Fitting a minibinder to the helices of FlgN

A methionine, long, flexible and greasy, sits amid a stretch of leucines on a helical face of FlgN, a flagella synthesis protein from Ectothiorhodospiraceae. That face is the target for a 78-residue minibinder. All structures and binding outcomes here are computed rather than measured.

Target sequence: MTMTAVEPAIVDALQRCSDCAQSVMAVLRRERALLDERDAEGLTALMPEKLEALSALEKAEQQRAEAAKALGYPAGPEGMQRLLKDHEQPELEAAWRALTDQLRTLQTTNEANGRLIHRSLEQTSEVLAILTGGGAGTPATYGSDGIQGSRVTAGQGGVGRSITRA

Starting binder: MSIKEELKKRLKKIEEILSKLKRDSPEWKEIKEFYKNFPAKLDSYSEEEAKDLEILPWKGALFLAEYGKDLFKEILKN

Predicted starting complex, target first:
């Protein structure tokens, strides 16, 4: 009989991933409430908890990938699918499916929060341009032109060094 | 008590958080430099002008959203 009990390391790793995903979801729900309230102080205070939750999920995922690798499978979802096929354990398959569903929900929720944050930043940039420009002012700009270096798009309100772009 | 002083505290806290992210691309370096340098520039703003800038700490929240986006995408390999 070559089919054996589920390796404890992979089961433990999936459970940790699920617990961490649950923690991230809680943070994302709190973030959404703060965004809806336009509570910048609360949003700033939440950020350390958000970083910790995301970092914990990343670490748990690394542990899952290492457990799969130790069993001879690739780290990603394709490797997990092969592992599940070879081991034919419904509990392991259910745990992987549940985690995958959690991650998809996290993805959707995080993207929605990101759009709200981005929209709020755009609104602030417009207000700052009005206050500093007085009519003929130049809006905030991103990056530098004419230098082949990397550029970043960041709303900053045009304070300090001149940053221009077409 | 001052809006500018409170905003400076928030921006400094965000810089500390972002500096813990292992992101070294030129875009991330510029973002970190912004949070390092912008608090001092608040001295040139009035308290009323600074009130409209209370959303600026949310740039850090946007970057954490990008970190989360990359993490979920990597785990799902979508």

The methionine is target M47, touched by I14 and I17 from the binder's first helix. The binder's third helix supplies most of the interface, from W58 near target L43 and I117 to F72 among target V24, L54, L57 and L106. Each mutant is made from, and compared with, the current lead, initially this starting design.

E54G, in the third helix, is predicted to bind far more weakly. Binder E54 only grazes target A40, yet with glycine there is no reliable placement of the binder. So small a contact hardly explains that; glycine's flexibility may unsettle the helix.

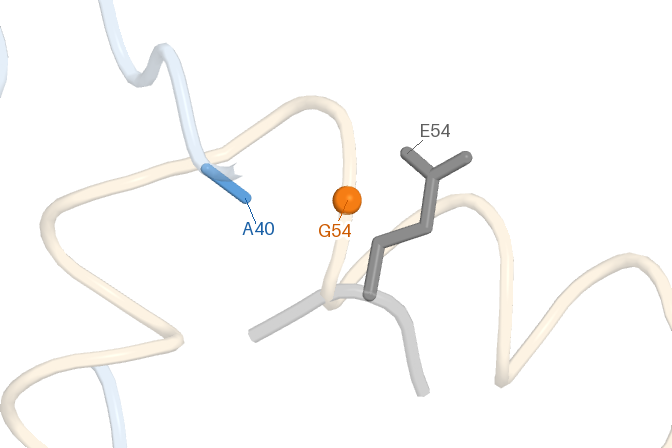
E54G near target A40, with the mutant laid onto the earlier pose, the old side chain gray, the new residue orange and the target's residues blue. Each close-up shows one of several predicted models, with close polar atoms joined by dashes; a bond that most other predictions lack is treated as absent in the text.

L62W leaves predicted binding about the same. The leucine lies against target I117, H118 and L121; the tryptophan keeps H118 and L121 in a shifted pose, while binder W58 loses target R38. The extra bulk brings no apparent benefit.

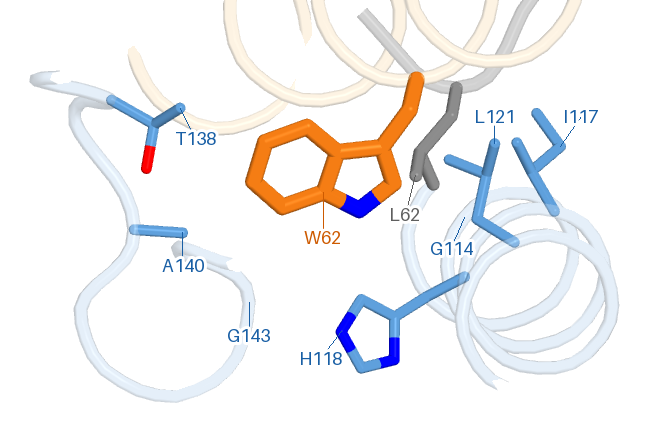
L62W with target I117, H118 and L121.

L76V is computed to be unfavorable. Near the end of the third helix, leucine reaches target L103 and R104, whereas valine touches only L103 and the pose shifts. The shorter, beta-branched side chain probably lacks the necessary reach.

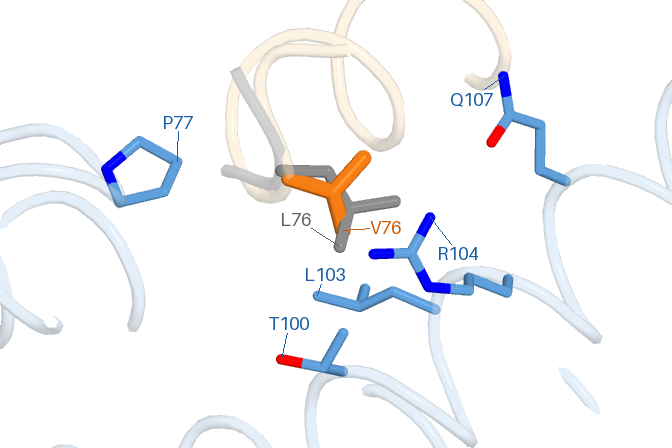
L76V with target L103 and R104.

W58M is predicted to boost binding and becomes the current lead. Tryptophan spreads over target L35, R38, A40, L43, I117, S120 and L121, while methionine keeps just the hydrophobic L43, I117 and L121. A flexible chain may fit between these better than a rigid ring.

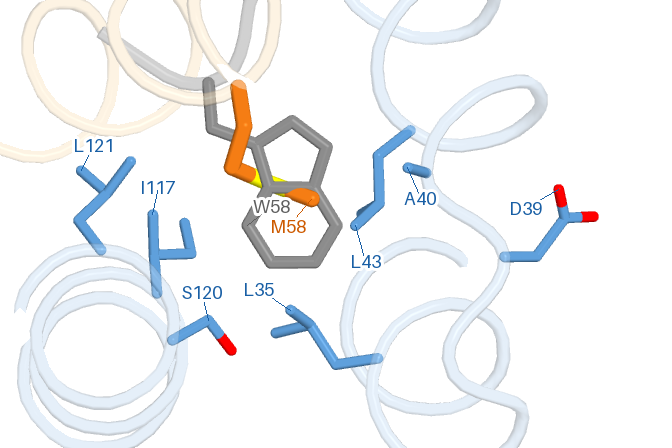
W58M among target L35, L43, I117 and L121.

K22Y with Y45Q, both in binder loops, is predicted to diminish binding sharply. K22 brushes target E58 and Q62, but Y22 finds no lasting partner. Y45 rests on target L131 and hydrogen-bonds to its backbone, while Q45 merely skims T132, and the pose shifts. Losing that tyrosine is a plausible cause, though neither mutation is tested alone.

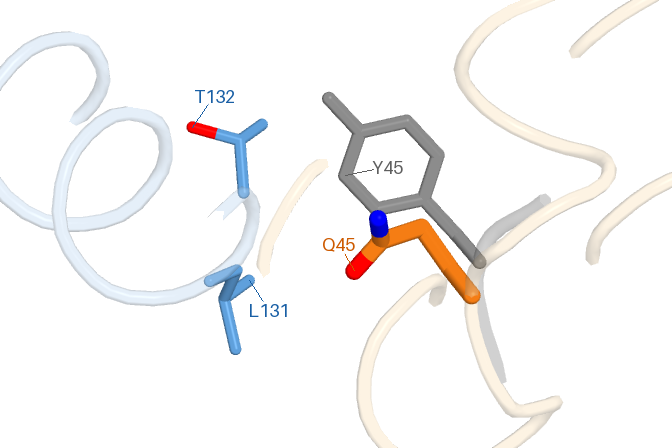
Y45Q near target L131 and T132, with the old binder laid onto the new pose.

P57V with K69E is predicted to bind more tightly, and both pass into the current lead. In a shifted pose, V57 meets target A40, where proline only grazed T44 and M47. E69 replaces a loosely engaged lysine and lies against target E111, an unpromising pairing of like charges. Removing a proline may steady the third helix, but the credit belongs to the pair.

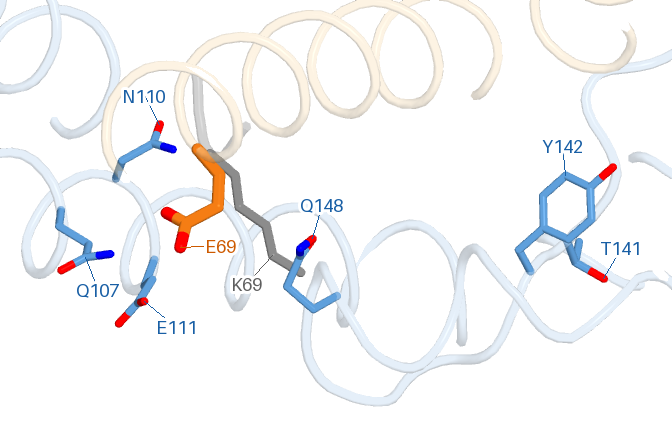
K69E near target Q107, N110 and E111.

A61T with E74Q is computed to be roughly neutral, so neither is kept. Threonine makes fuller contact with target M47 than alanine does, and position 74 stays clear of the target. Binder L64 and Y67 gain target L54 while binder M58 and L62 lose target L121, changes that may cancel.

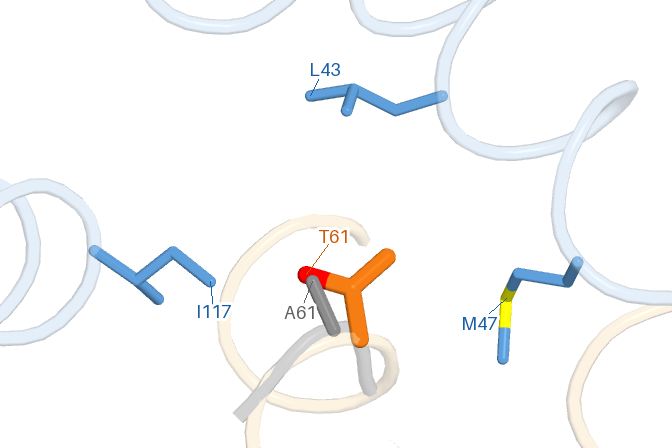
A61T with target L43, M47 and I117.

K59L with L71I is computed to be favorable, giving a new current lead. L59 keeps the lysine's contact with target L121 and P139 but gives up its hydrogen bonds to the backbone of P139 and A140. I71 holds target L54 and E58 and lets go of L57. Binder E66 gains target G146, and Y67 gains L51. Leucine suits greasy neighbors, but the contacts do not show which mutation matters.

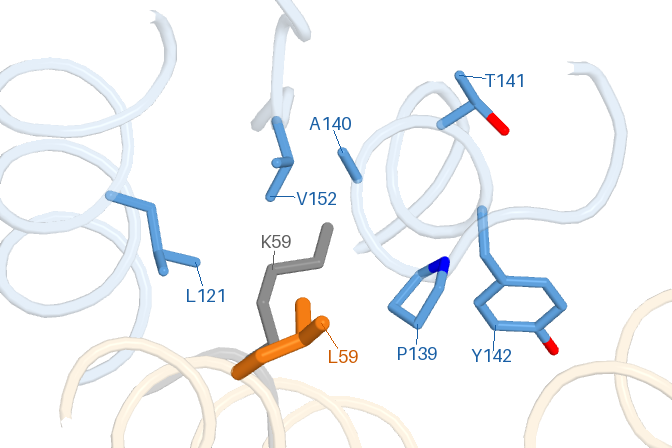
K59L beside target L121, P139 and A140.

L59Y with I71A makes little difference to predicted binding. Tyrosine adds target L128 and a hydrogen bond to the P139 backbone, while alanine loses target L54 and keeps E58. A gain may offset a loss, or both positions may simply be tolerant.

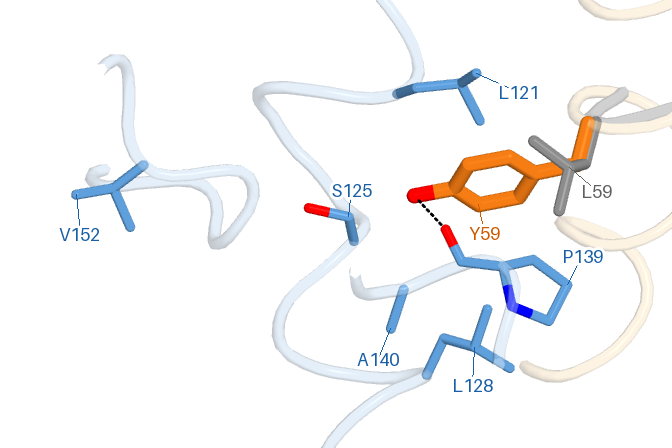
L59Y with target L121, L128 and P139.

I17F with K20W is predicted to bind much more weakly. Phenylalanine keeps target M47 and L51 but loses P48, and tryptophan touches L51 just as lysine does. Further off, binder V57 loses target A40 and M58 loses L35. The rings reach nothing new and may crowd the first helix against the target.

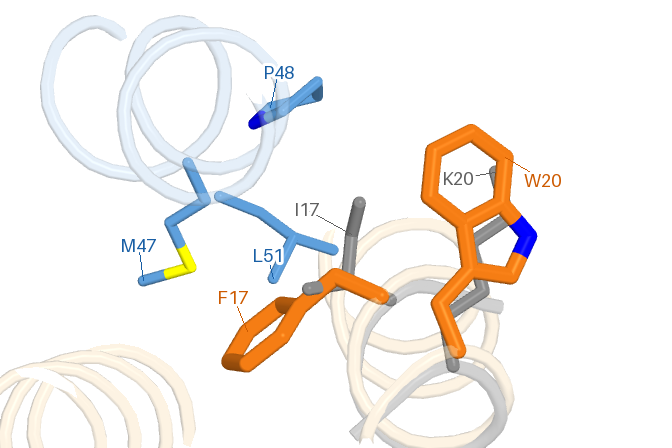
I17F and K20W facing target M47, P48 and L51.

I31E, in the second helix, leaves computed binding essentially level. Isoleucine lies against target Y142, whereas glutamate forms a salt bridge with target R151. The binder adopts a different pose, so this is more than a local exchange of contacts.

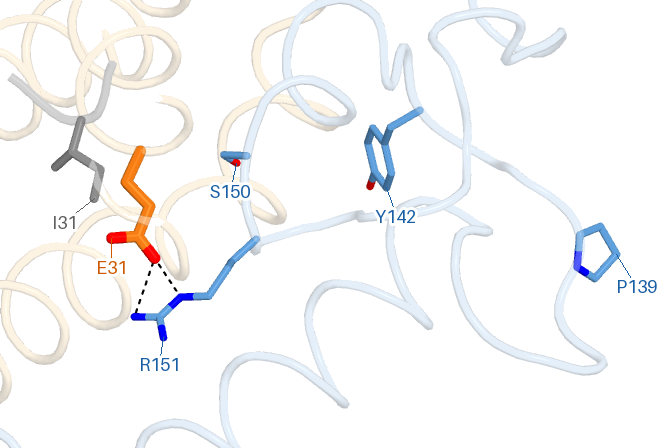
I31E near target Y142 and R151.

E30Q with I55D is also predicted to bind about as well as the current lead. Q30 loses the glutamate's contact with target G137, and D55 retains only L128 of the isoleucine's target partners L121, T124 and L128. A charge ought to suit that patch poorly, but the pose again differs, so the tie says little about aspartate in the lead's arrangement.

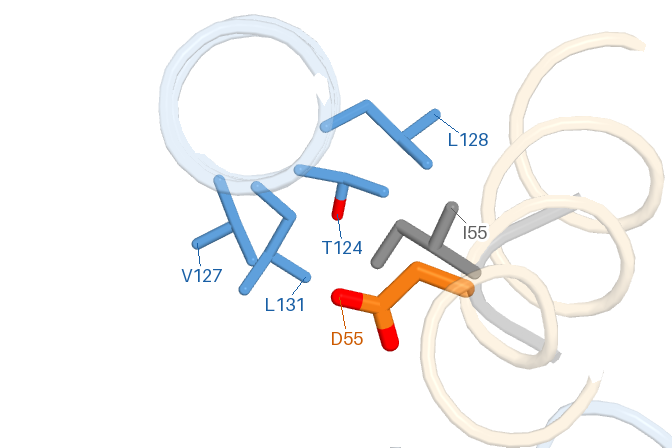
I55D near target T124 and L128, with the old binder laid onto the new pose.

F34L with L53I is computed to be strongly unfavorable. F34 rests on target P139, but leucine makes no steady contact; I53 keeps the contact L53 has with target L131. Binder F63 also loses target Y142. The ring may help hold this target segment against the binder, though a beta-branched residue at 53 could also disturb the helix.

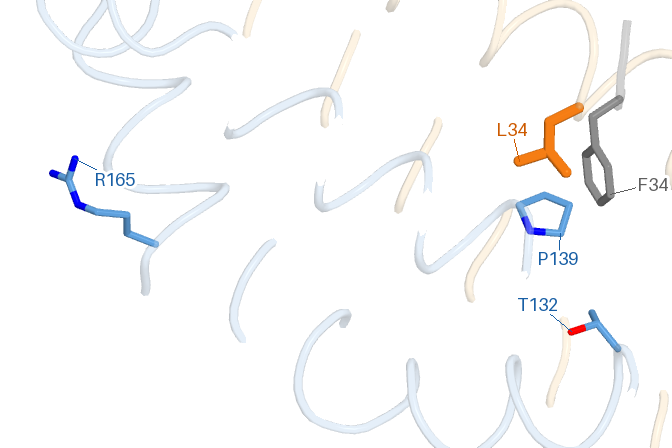
F34L near target T132 and P139.

K13F with R23K is predicted to diminish binding. Phenylalanine keeps the lysine's contact with target T44 and adds P48, while neither residue at 23 engages the target. Binder R10 loses its salt bridge to target E41, which may outweigh the added hydrophobic contact.

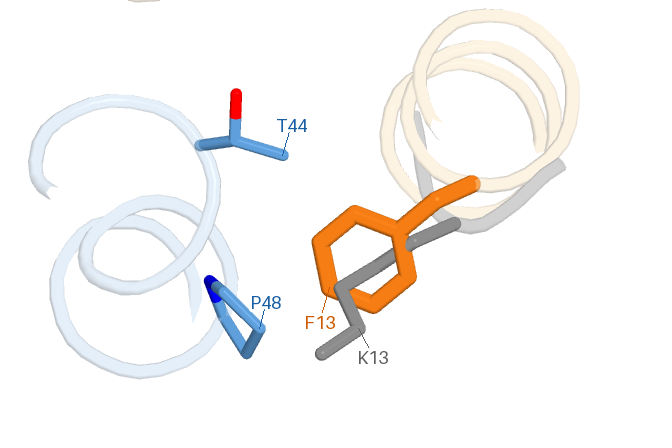
K13F beside target T44 and P48.

L59A brings no clear change in predicted binding. Alanine gives up the leucine's hold on target L121 and P139, only brushing L121 and T124 in a shifted pose. Leucine's bulk therefore seems dispensable here.

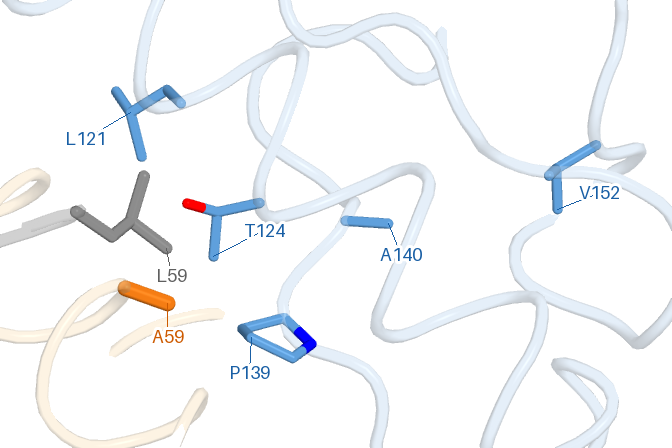
L59A near target L121, T124 and P139.

I75V with L76M is computed to be about neutral. Valine keeps target E61 and L103 but loses L57, while methionine holds L103 and R104 and adds Q107. This fits the idea that position 76 needs length.

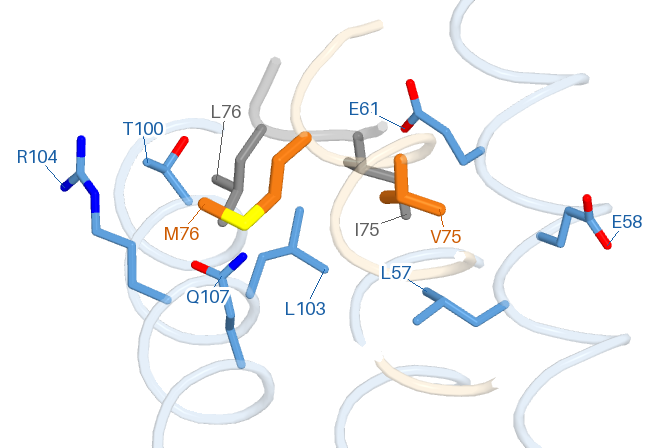
I75V and L76M with target L57, E61, L103, R104 and Q107.

The best design overall is thus the lead carrying P57V, W58M, K59L, K69E and L71I. It is predicted to bind far more tightly than the starting binder, with a confidently modelled interface.

Final binder: MSIKEELKKRLKKIEEILSKLKRDSPEWKEIKEFYKNFPAKLDSYSEEEAKDLEILVMLGALFLAEYGEDIFKEILKN

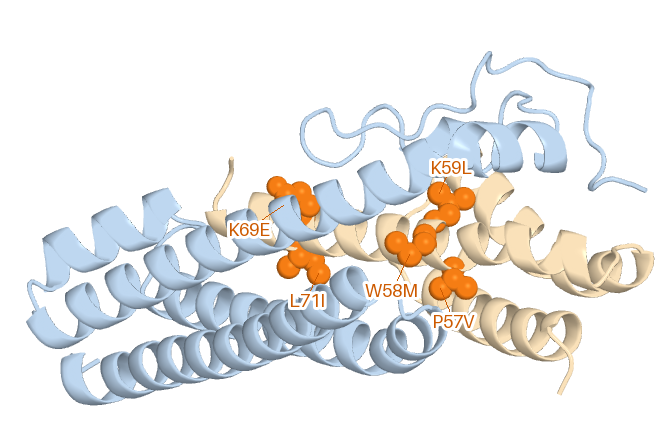
The final complex, with the target pale blue, the binder pale orange and the side chains that differ from the start as orange spheres.

The predictions favor a binder whose third helix lays hydrophobic side chains along FlgN. Methionine is preferred to tryptophan at 58, against target L43, I117 and L121, and position 76 appears to need a long side chain reaching target L103 and R104. Binder F72, set among target V24, L54, L57 and L106, looks central but is never varied. On the first helix, the favored arrangement keeps aliphatic I14 and I17 at target M47 and R10 paired with target E41. Valine at 57 and glutamate at 69 are supported only as a pair, as are leucine at 59 and isoleucine at 71; position 59 itself accepts alanine, and 62 accepts tryptophan.

The predictions argue against glycine at binder position 54 and valine at 76. Less certainly, since these mutations come in pairs, they argue against adding rings at 13, 17 and 20 or removing them at 34 and 45. Throughout, a side chain's fit seems to matter more than how much of the target it touches.